Our target was ribulose-phosphate 3-epimerase: MPHILAPSLLSADFAELRTAVELIEEGLAGWHHLDVMDGVFVPNISFGLPVIKAIRKYAKKPFDVHLMIVRPDQYIGAFRDAGADHLTVHYEACPHLHRSIQAIKAAGMKAGVALNPHTPVAHLEDVLADIDVVCLMSVNPGFGGQAFIERTYAKITALKALREKTGSKALIEIDGGVGMNNAKQLVDAGADVLVAGNSVFGAKEPRRAMEELAGLG

Our starting binder was a nanobody: EVQLQASGGGFVQPGGSLRLSCAASGSTSNIYAIGWFRQAPGKEREFVSAIYTNPSGKSYYADSVKGRFTISRDNSKNTVYLQMNSLRAEDTATYYCAPYLYYAPRDRYDYWGQGTQVTVSS

In silico complex, binder last:
Amino acid sequence: MPHILAPSLLSADFAELRTAVELIEEGLAGWHHLDVMDGVFVPNISFGLPVIKAIRKYAKKPFDVHLMIVRPDQYIGAFRDAGADHLTVHYEACPHLHRSIQAIKAAGMKAGVALNPHTPVAHLEDVLADIDVVCLMSVNPGFGGQAFIERTYAKITALKALREKTGSKALIEIDGGVGMNNAKQLVDAGADVLVAGNSVFGAKEPRRAMEELAGLG
Amino acid sequence: EVQLQASGGGFVQPGGSLRLSCAASGSTSNIYAIGWFRQAPGKEREFVSAIYTNPSGKSYYADSVKGRFTISRDNSKNTVYLQMNSLRAEDTATYYCAPYLYYAPRDRYDYWGQGTQVTVSS
Repeated sequence: MPHILAPSLLSADFAELRTAVELIEEGLAGWHHLDVMDGVFVPNISFGLPVIKAIRKYAKKPFDVHLMIVRPDQYIGAFRDAGADHLTVHYEACPHLHRSIQAIKAAGMKAGVALNPHTPVAHLEDVLADIDVVCLMSVNPGFGGQAFIERTYAKITALKALREKTGSKALIEIDGGVGMNNAKQLVDAGADVLVAGNSVFGAKEPRRAMEELAGLG
Repeated sequence: EVQLQASGGGFVQPGGSLRLSCAASGSTSNIYAIGWFRQAPGKEREFVSAIYTNPSGKSYYADSVKGRFTISRDNSKNTVYLQMNSLRAEDTATYYCAPYLYYAPRDRYDYWGQGTQVTVSS
């Protein structure tokens, strides 16, 4: 199948979030990517439950919610109620990751697990069959606009091999520094989902940028 | 799950025309667009065109085919068409239609299928 484009609202104008949501709804993008940061897991604070709930009514496409927060388990139900379709927690924030994955799925969401740049994909081996989306951070989480980390290609290769070994159906999602300069190479390497923030919302023509990023083959 | 079937390929001379068909069966609720792709021997698969399933019906084209190819949709037949005009030798490829999906399918189904061969030759 073609890869999925998930524009990141972190790079949108927060004063005009409805406009950003409607742009994604009308474009060749598949998902809204929503980055939630608590200022503890990462050195920045973004948005959370009230904002997500407020924009849910303008979107029919899935909300791909990425939690860069400590102790995410206590919020799983609340994110479902706010309108999350996918909930991604960080491996590094979940000492009981198997339980976290099962709780996300029990709440009726697709379960995602994100890995910081330093975390090997091998750490997911025994839970990979239970994961719907693996998010490989290709930047250090907490800020938009960072340069892509080239080691991500080796992690995609390792994750593809691990997915085959374990019989996993997990999608491979890449988040950070994605643009036209690397998107084709990422898709060819095996990325299933591309998260793009500034490459969409910072473009002169964001709708055209979405079409180009989604049309790579 | 949705299934897409590409057809309508064949042999054609340079400057000629073909129309490809992409017939949809099964549930289409997970689709936000349908795309045409092609792959020549020894080359990577490349994007050709896409059409949105939303009410806008907007279309997008790779630069290499813009002005020569037209994508369209017939909702009464659940079919997407690729009208290919002014065909060139470099258009020779296996053509695939594939869905742009909202969410991961439960099973890793091969949405590329067999494709349909287009050969542009004197």

The site took in the target's N-terminal Met1 and Pro2, the loop around Leu28, and the C-terminal stretch around Ala214. Residues are numbered sequentially along each chain, not by an antibody scheme. Every structure and outcome here was computed rather than measured, and real binding may differ.

## Step 1: Tyr102

With leucine in place of Tyr102 in CDR3, the modelled complex stayed about as stable as before. Leucine kept the backbone hydrogen bond to the target's Trp31 and the contact with Pro62, while losing Lys61. The ring seemed dispensable, but the mutation was not kept.

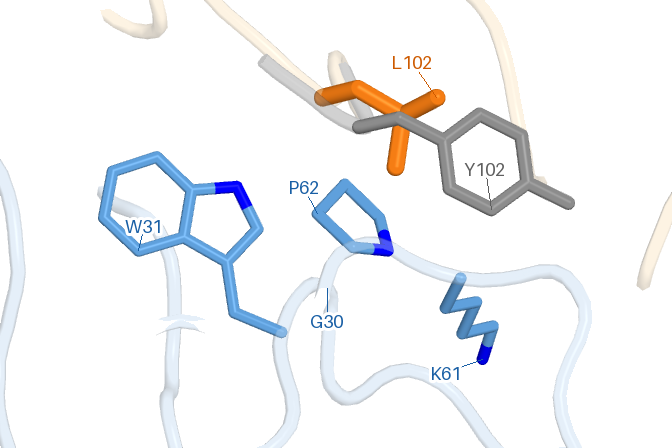
Leucine in place of Tyr102 near the target's Trp31, Lys61 and Pro62, with the old side chain gray, the new one orange and target residues blue. In every panel, a dashed line is a polar contact in that particular model; the text goes by what most predictions agree on, which may be fewer bonds.

## Step 2: Tyr52

Against the running best, arginine in place of Tyr52 in CDR2 sharply lowered predicted affinity. Tyrosine had rested on the target's Gly27 and Leu28 and hydrogen-bonded to Glu211. The variant could not be placed reliably, so the cause remained uncertain.

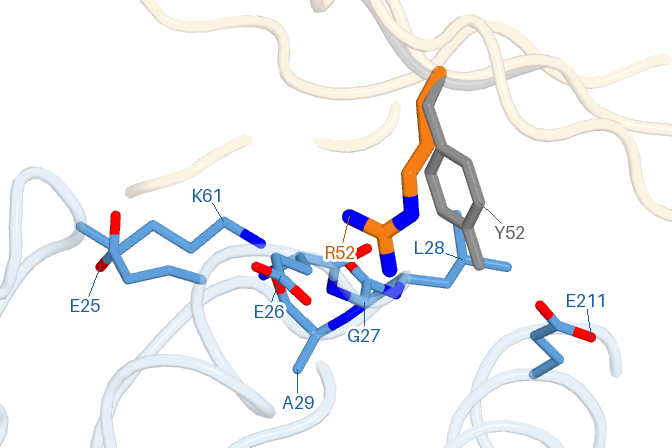
Arginine in place of Tyr52, overlaid on the earlier pose near the target's Gly27, Leu28 and Glu211.

## Step 3: Asp107

Next came threonine in place of Asp107 in CDR3, and predicted binding held. Aspartate had no steady partner, and threonine only grazed the target's Lys169, suggesting a peripheral position. Asp107 stayed.

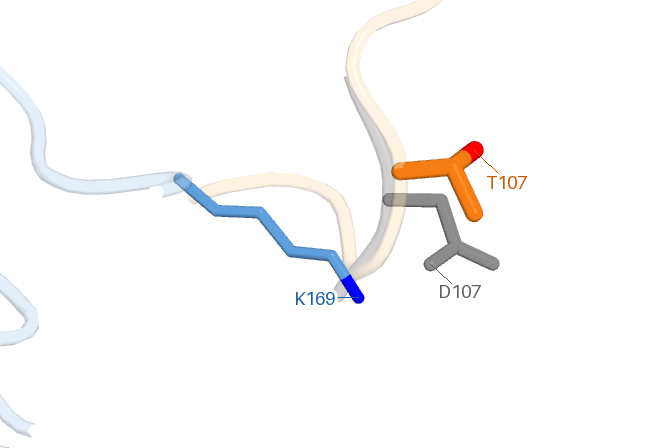
Threonine in place of Asp107, beside the target's Lys169.

## Step 4: Pro99

The variant with methionine in place of Pro99 was dropped, as it was predicted to bind far worse. Proline had only brushed the target's Met1 and Pro2, and methionine gave no dependable pose. Perhaps proline's rigid ring mattered for shaping CDR3.

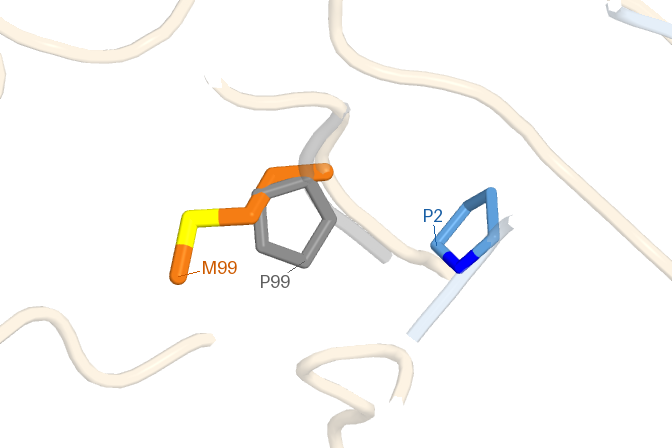
Methionine in place of Pro99, overlaid on the earlier pose near the target's Pro2.

## Step 5: Tyr100

Introducing threonine in place of Tyr100 in CDR3 greatly decreased predicted affinity. Tyrosine had lain against the target's Pro2 and Ala214 and hydrogen-bonded to the Ala214 backbone. No trustworthy pose emerged, plausibly because threonine was too short to span that gap.

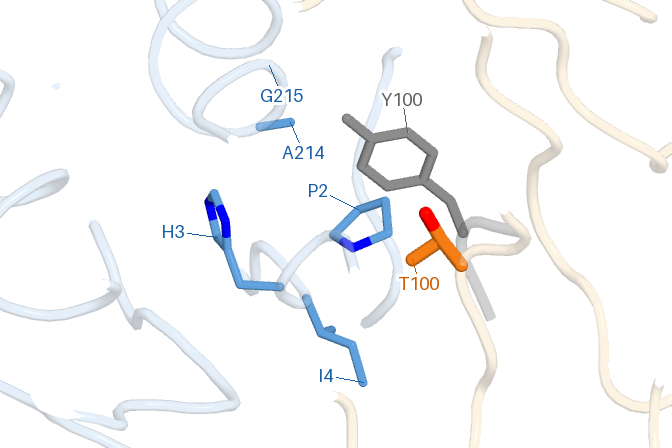
Threonine in place of Tyr100, near the target's Pro2 and Ala214.

## Step 6: Tyr32

Owing to phenylalanine in place of Tyr32 in CDR1, the modelled complex strengthened, giving a new running best. Hydrogen bonds to the backbone of the target's Leu28 and Gly30 disappeared, but the ring still sat against both and now reached Lys61. Those bonds may not have repaid the cost of taking a hydroxyl out of water.

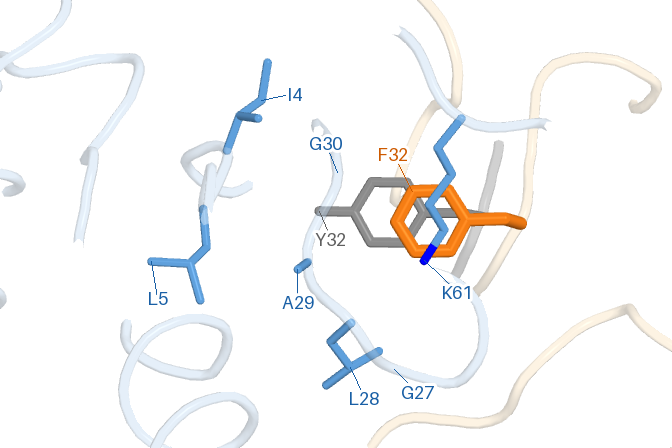
Phenylalanine in place of Tyr32, near the target's Leu28, Gly30 and Lys61.

## Step 7: Ala104

With the running best as the baseline, proline in place of Ala104 in CDR3 raised predicted affinity and was carried forward. Alanine had scarcely reached the target's Leu171, whereas proline nestled against both Leu171 and Ile4. It probably covered this hydrophobic patch better and may have stiffened the loop. The binder's Glu44 also gained a salt bridge to the target's Lys184.

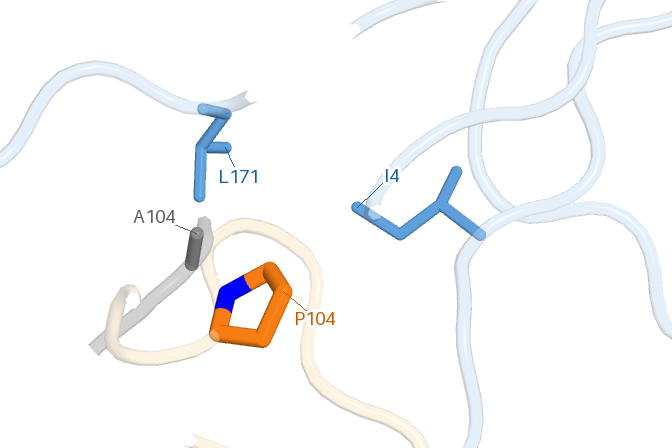
Proline in place of Ala104 by the target's Ile4 and Leu171, with the old binder overlaid on the new pose.

## Step 8: Tyr52

We turn to lysine in place of Tyr52, where predicted binding held and the running best stood. By now, tyrosine only skimmed the target's Glu25 and Lys61. Lysine hydrogen-bonded to the backbone of Glu25 and Glu26 but sat near the positive Lys61, effects that may have cancelled. Since arginine had been tried in an earlier design, charge alone could not be blamed for that loss.

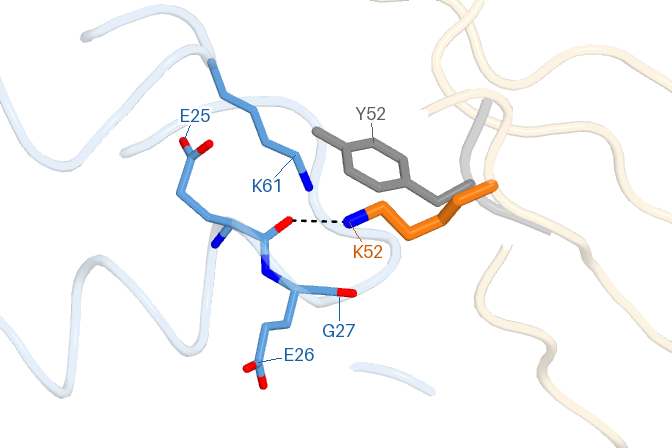
Lysine in place of Tyr52, near the target's Glu25, Glu26 and Lys61.

## Step 9: Tyr100

The variant with histidine in place of Tyr100 was dropped, with far weaker binding expected. Histidine still met the target's Pro2, but lost Leu28 and the hydrogen bond to Ala214. A smaller polar ring apparently lacked the reach.

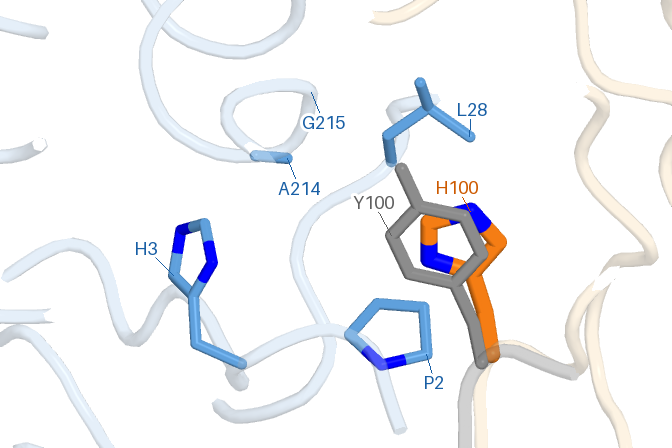
Histidine in place of Tyr100, near the target's Pro2, Leu28 and Ala214.

## Step 10: Asp107

Introducing asparagine in place of Asp107 left predicted affinity essentially unchanged. It removed a negative charge near the target's Glu164 but found no steady partner, and the binder's Arg106 lost contact with the target's Lys169. Relieving the repulsion brought no net gain, so aspartate remained.

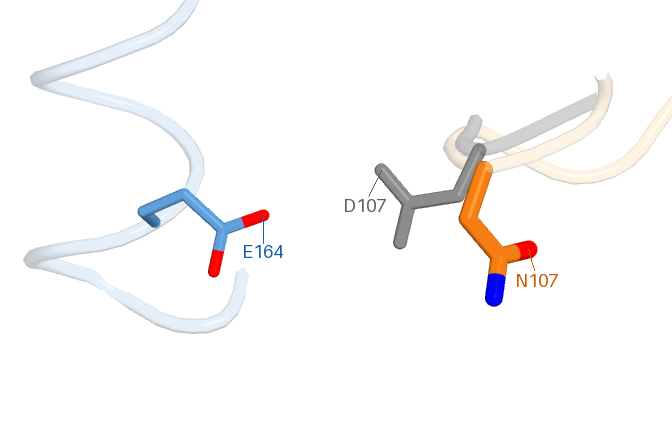
Asparagine in place of Asp107, near the target's Glu164.

## Step 11: Phe32

Owing to proline in place of Phe32, the modelled complex weakened greatly. Phenylalanine had covered the target's Leu28, Ala29 and Gly30, while proline reached only Leu28. The whole binder shifted, losing its salt bridge to the target's Lys184. The aromatic ring likely helped seat it, though proline may also have distorted CDR1.

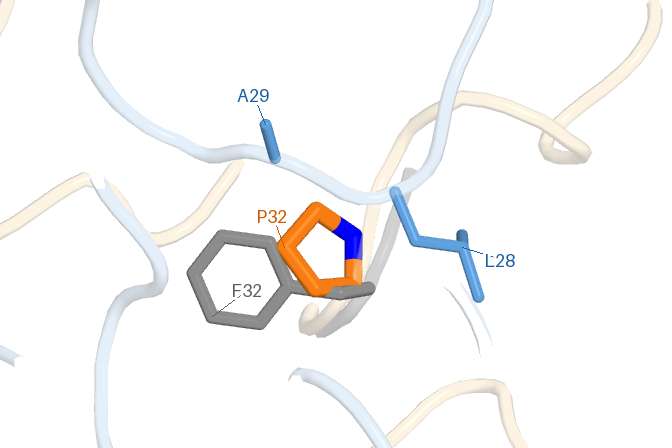
Proline in place of Phe32 near the target's Leu28 and Ala29, with the old binder overlaid on the new pose.

## Step 12: Ala98

Relative to the running best, threonine in place of Ala98 in CDR3 kept predicted affinity near baseline. Both side chains touched the target's Pro2, so there seemed to be room for a little more bulk, but no reward. Alanine was retained.

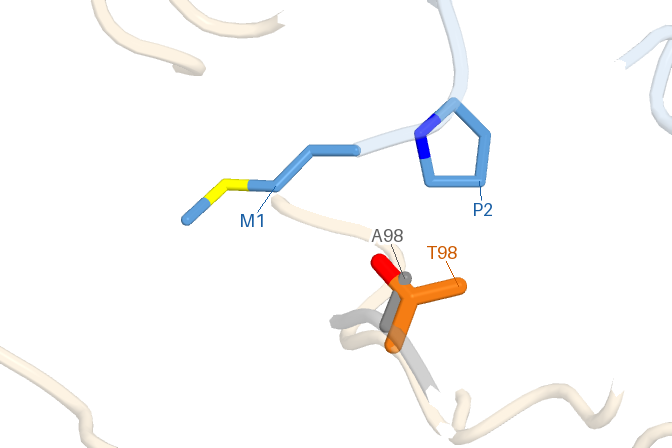
Threonine in place of Ala98, near the target's Met1 and Pro2.

## Step 13: Pro105

Then came glycine in place of Pro105 in CDR3, and predicted binding worsened. Proline had pressed against the target's Met1, while glycine made no lasting contact. Both the missing nonpolar surface and a floppier loop could have contributed.

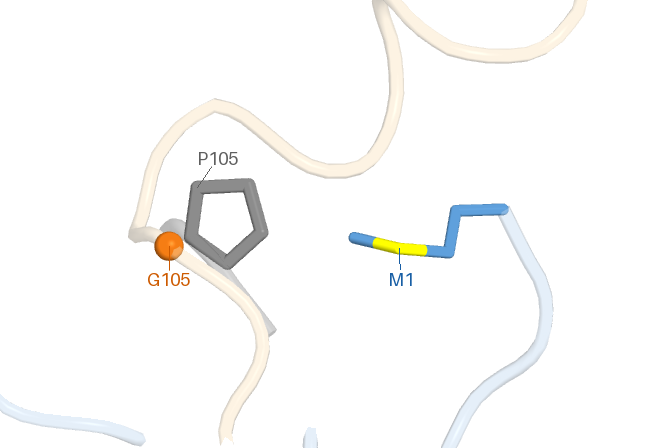
Glycine in place of Pro105, near the target's Met1.

## Step 14: Asp110

The variant with leucine in place of Asp110 in CDR3 was a keeper, predicted to bind better, and became the running best. Neither residue steadily touched the target, so direct contacts did not explain the gain. The neighbouring Tyr111 formed a backbone-to-backbone hydrogen bond with the target's Met1, hinting at an indirect effect on loop shape.

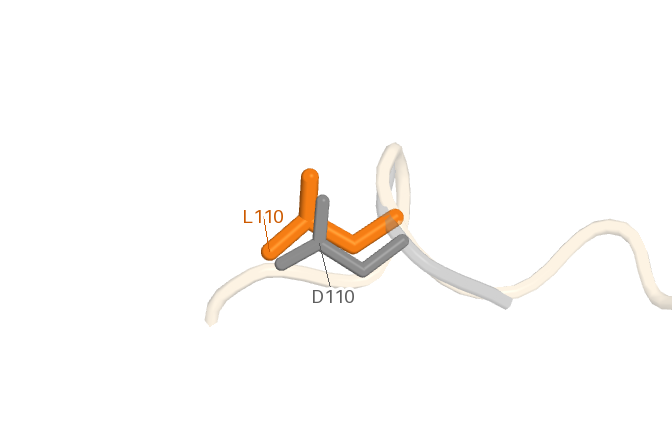
Leucine in place of Asp110, with no target residue close enough to be drawn.

## Step 15: Tyr100

Introducing phenylalanine in place of Tyr100 steeply decreased predicted affinity. The ring still lay against the target's Pro2 and Leu28 and touched Ala214, but the hydrogen bond to the Ala214 backbone was gone. Because only a hydroxyl had been removed, that bond looked important, consistent with the threonine and histidine results.

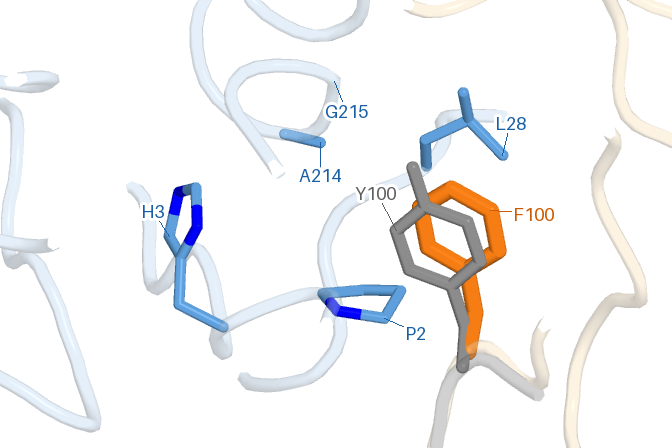
Phenylalanine in place of Tyr100, near the target's Pro2, Leu28 and Ala214.

## Step 16: Tyr109

With serine in place of Tyr109 in CDR3, the modelled complex stayed about as strong, and the mutation was not adopted. Tyrosine had only glanced off the target's Met1, Lys160 and Gly190, and serine made no steady contact. This ring apparently contributed little.

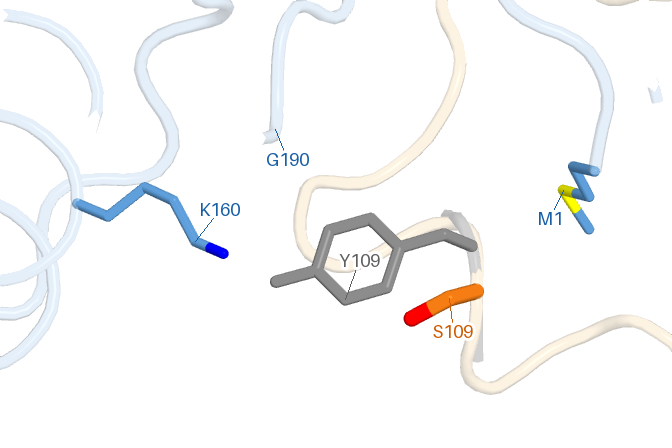
Serine in place of Tyr109, near the target's Met1, Lys160 and Gly190.

## What the predictions favor

The best design overall carried Phe32, Pro104 and Leu110, and was predicted, with a confidently modelled interface, to bind far better than the start.

Its sequence was: EVQLQASGGGFVQPGGSLRLSCAASGSTSNIFAIGWFRQAPGKEREFVSAIYTNPSGKSYYADSVKGRFTISRDNSKNTVYLQMNSLRAEDTATYYCAPYLYYPPRDRYLYWGQGTQVTVSS

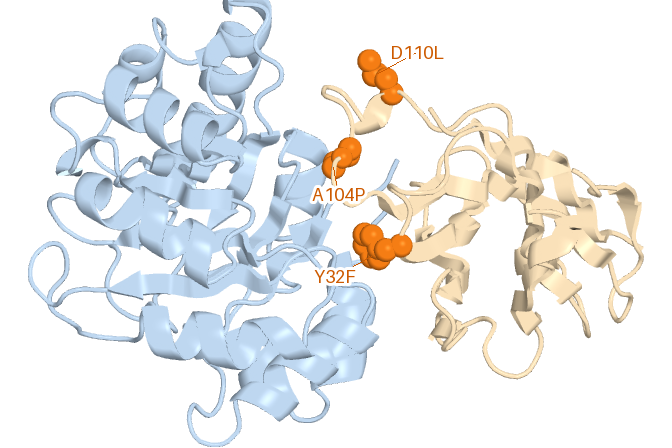
The final complex, with the target pale blue, the binder pale orange and the mutated side chains as orange spheres.

The predictions favored a binder that wrapped the target's Met1 and Pro2 in CDR3, with tyrosine at binder position 100 bonding to the target's Ala214 backbone. They favored phenylalanine at 32 against the target's Leu28 to Gly30 loop, proline at 104 on its Ile4 and Leu171, prolines at 99 and 105 beside its Met1, and leucine over aspartate at 110. Salt bridges surrounded this core, including binder Asp63 to target Arg208 and binder Arg108 to target Asp192, though these were never tested directly.

Binder positions 98, 102, 107 and 109 tolerated the mutations tried, without gain, and 52 accepted lysine. The changes to avoid, by these predictions, were arginine at 52, proline at 32, methionine at 99, glycine at 105, and any replacement of Tyr100 that gave up its hydrogen bond.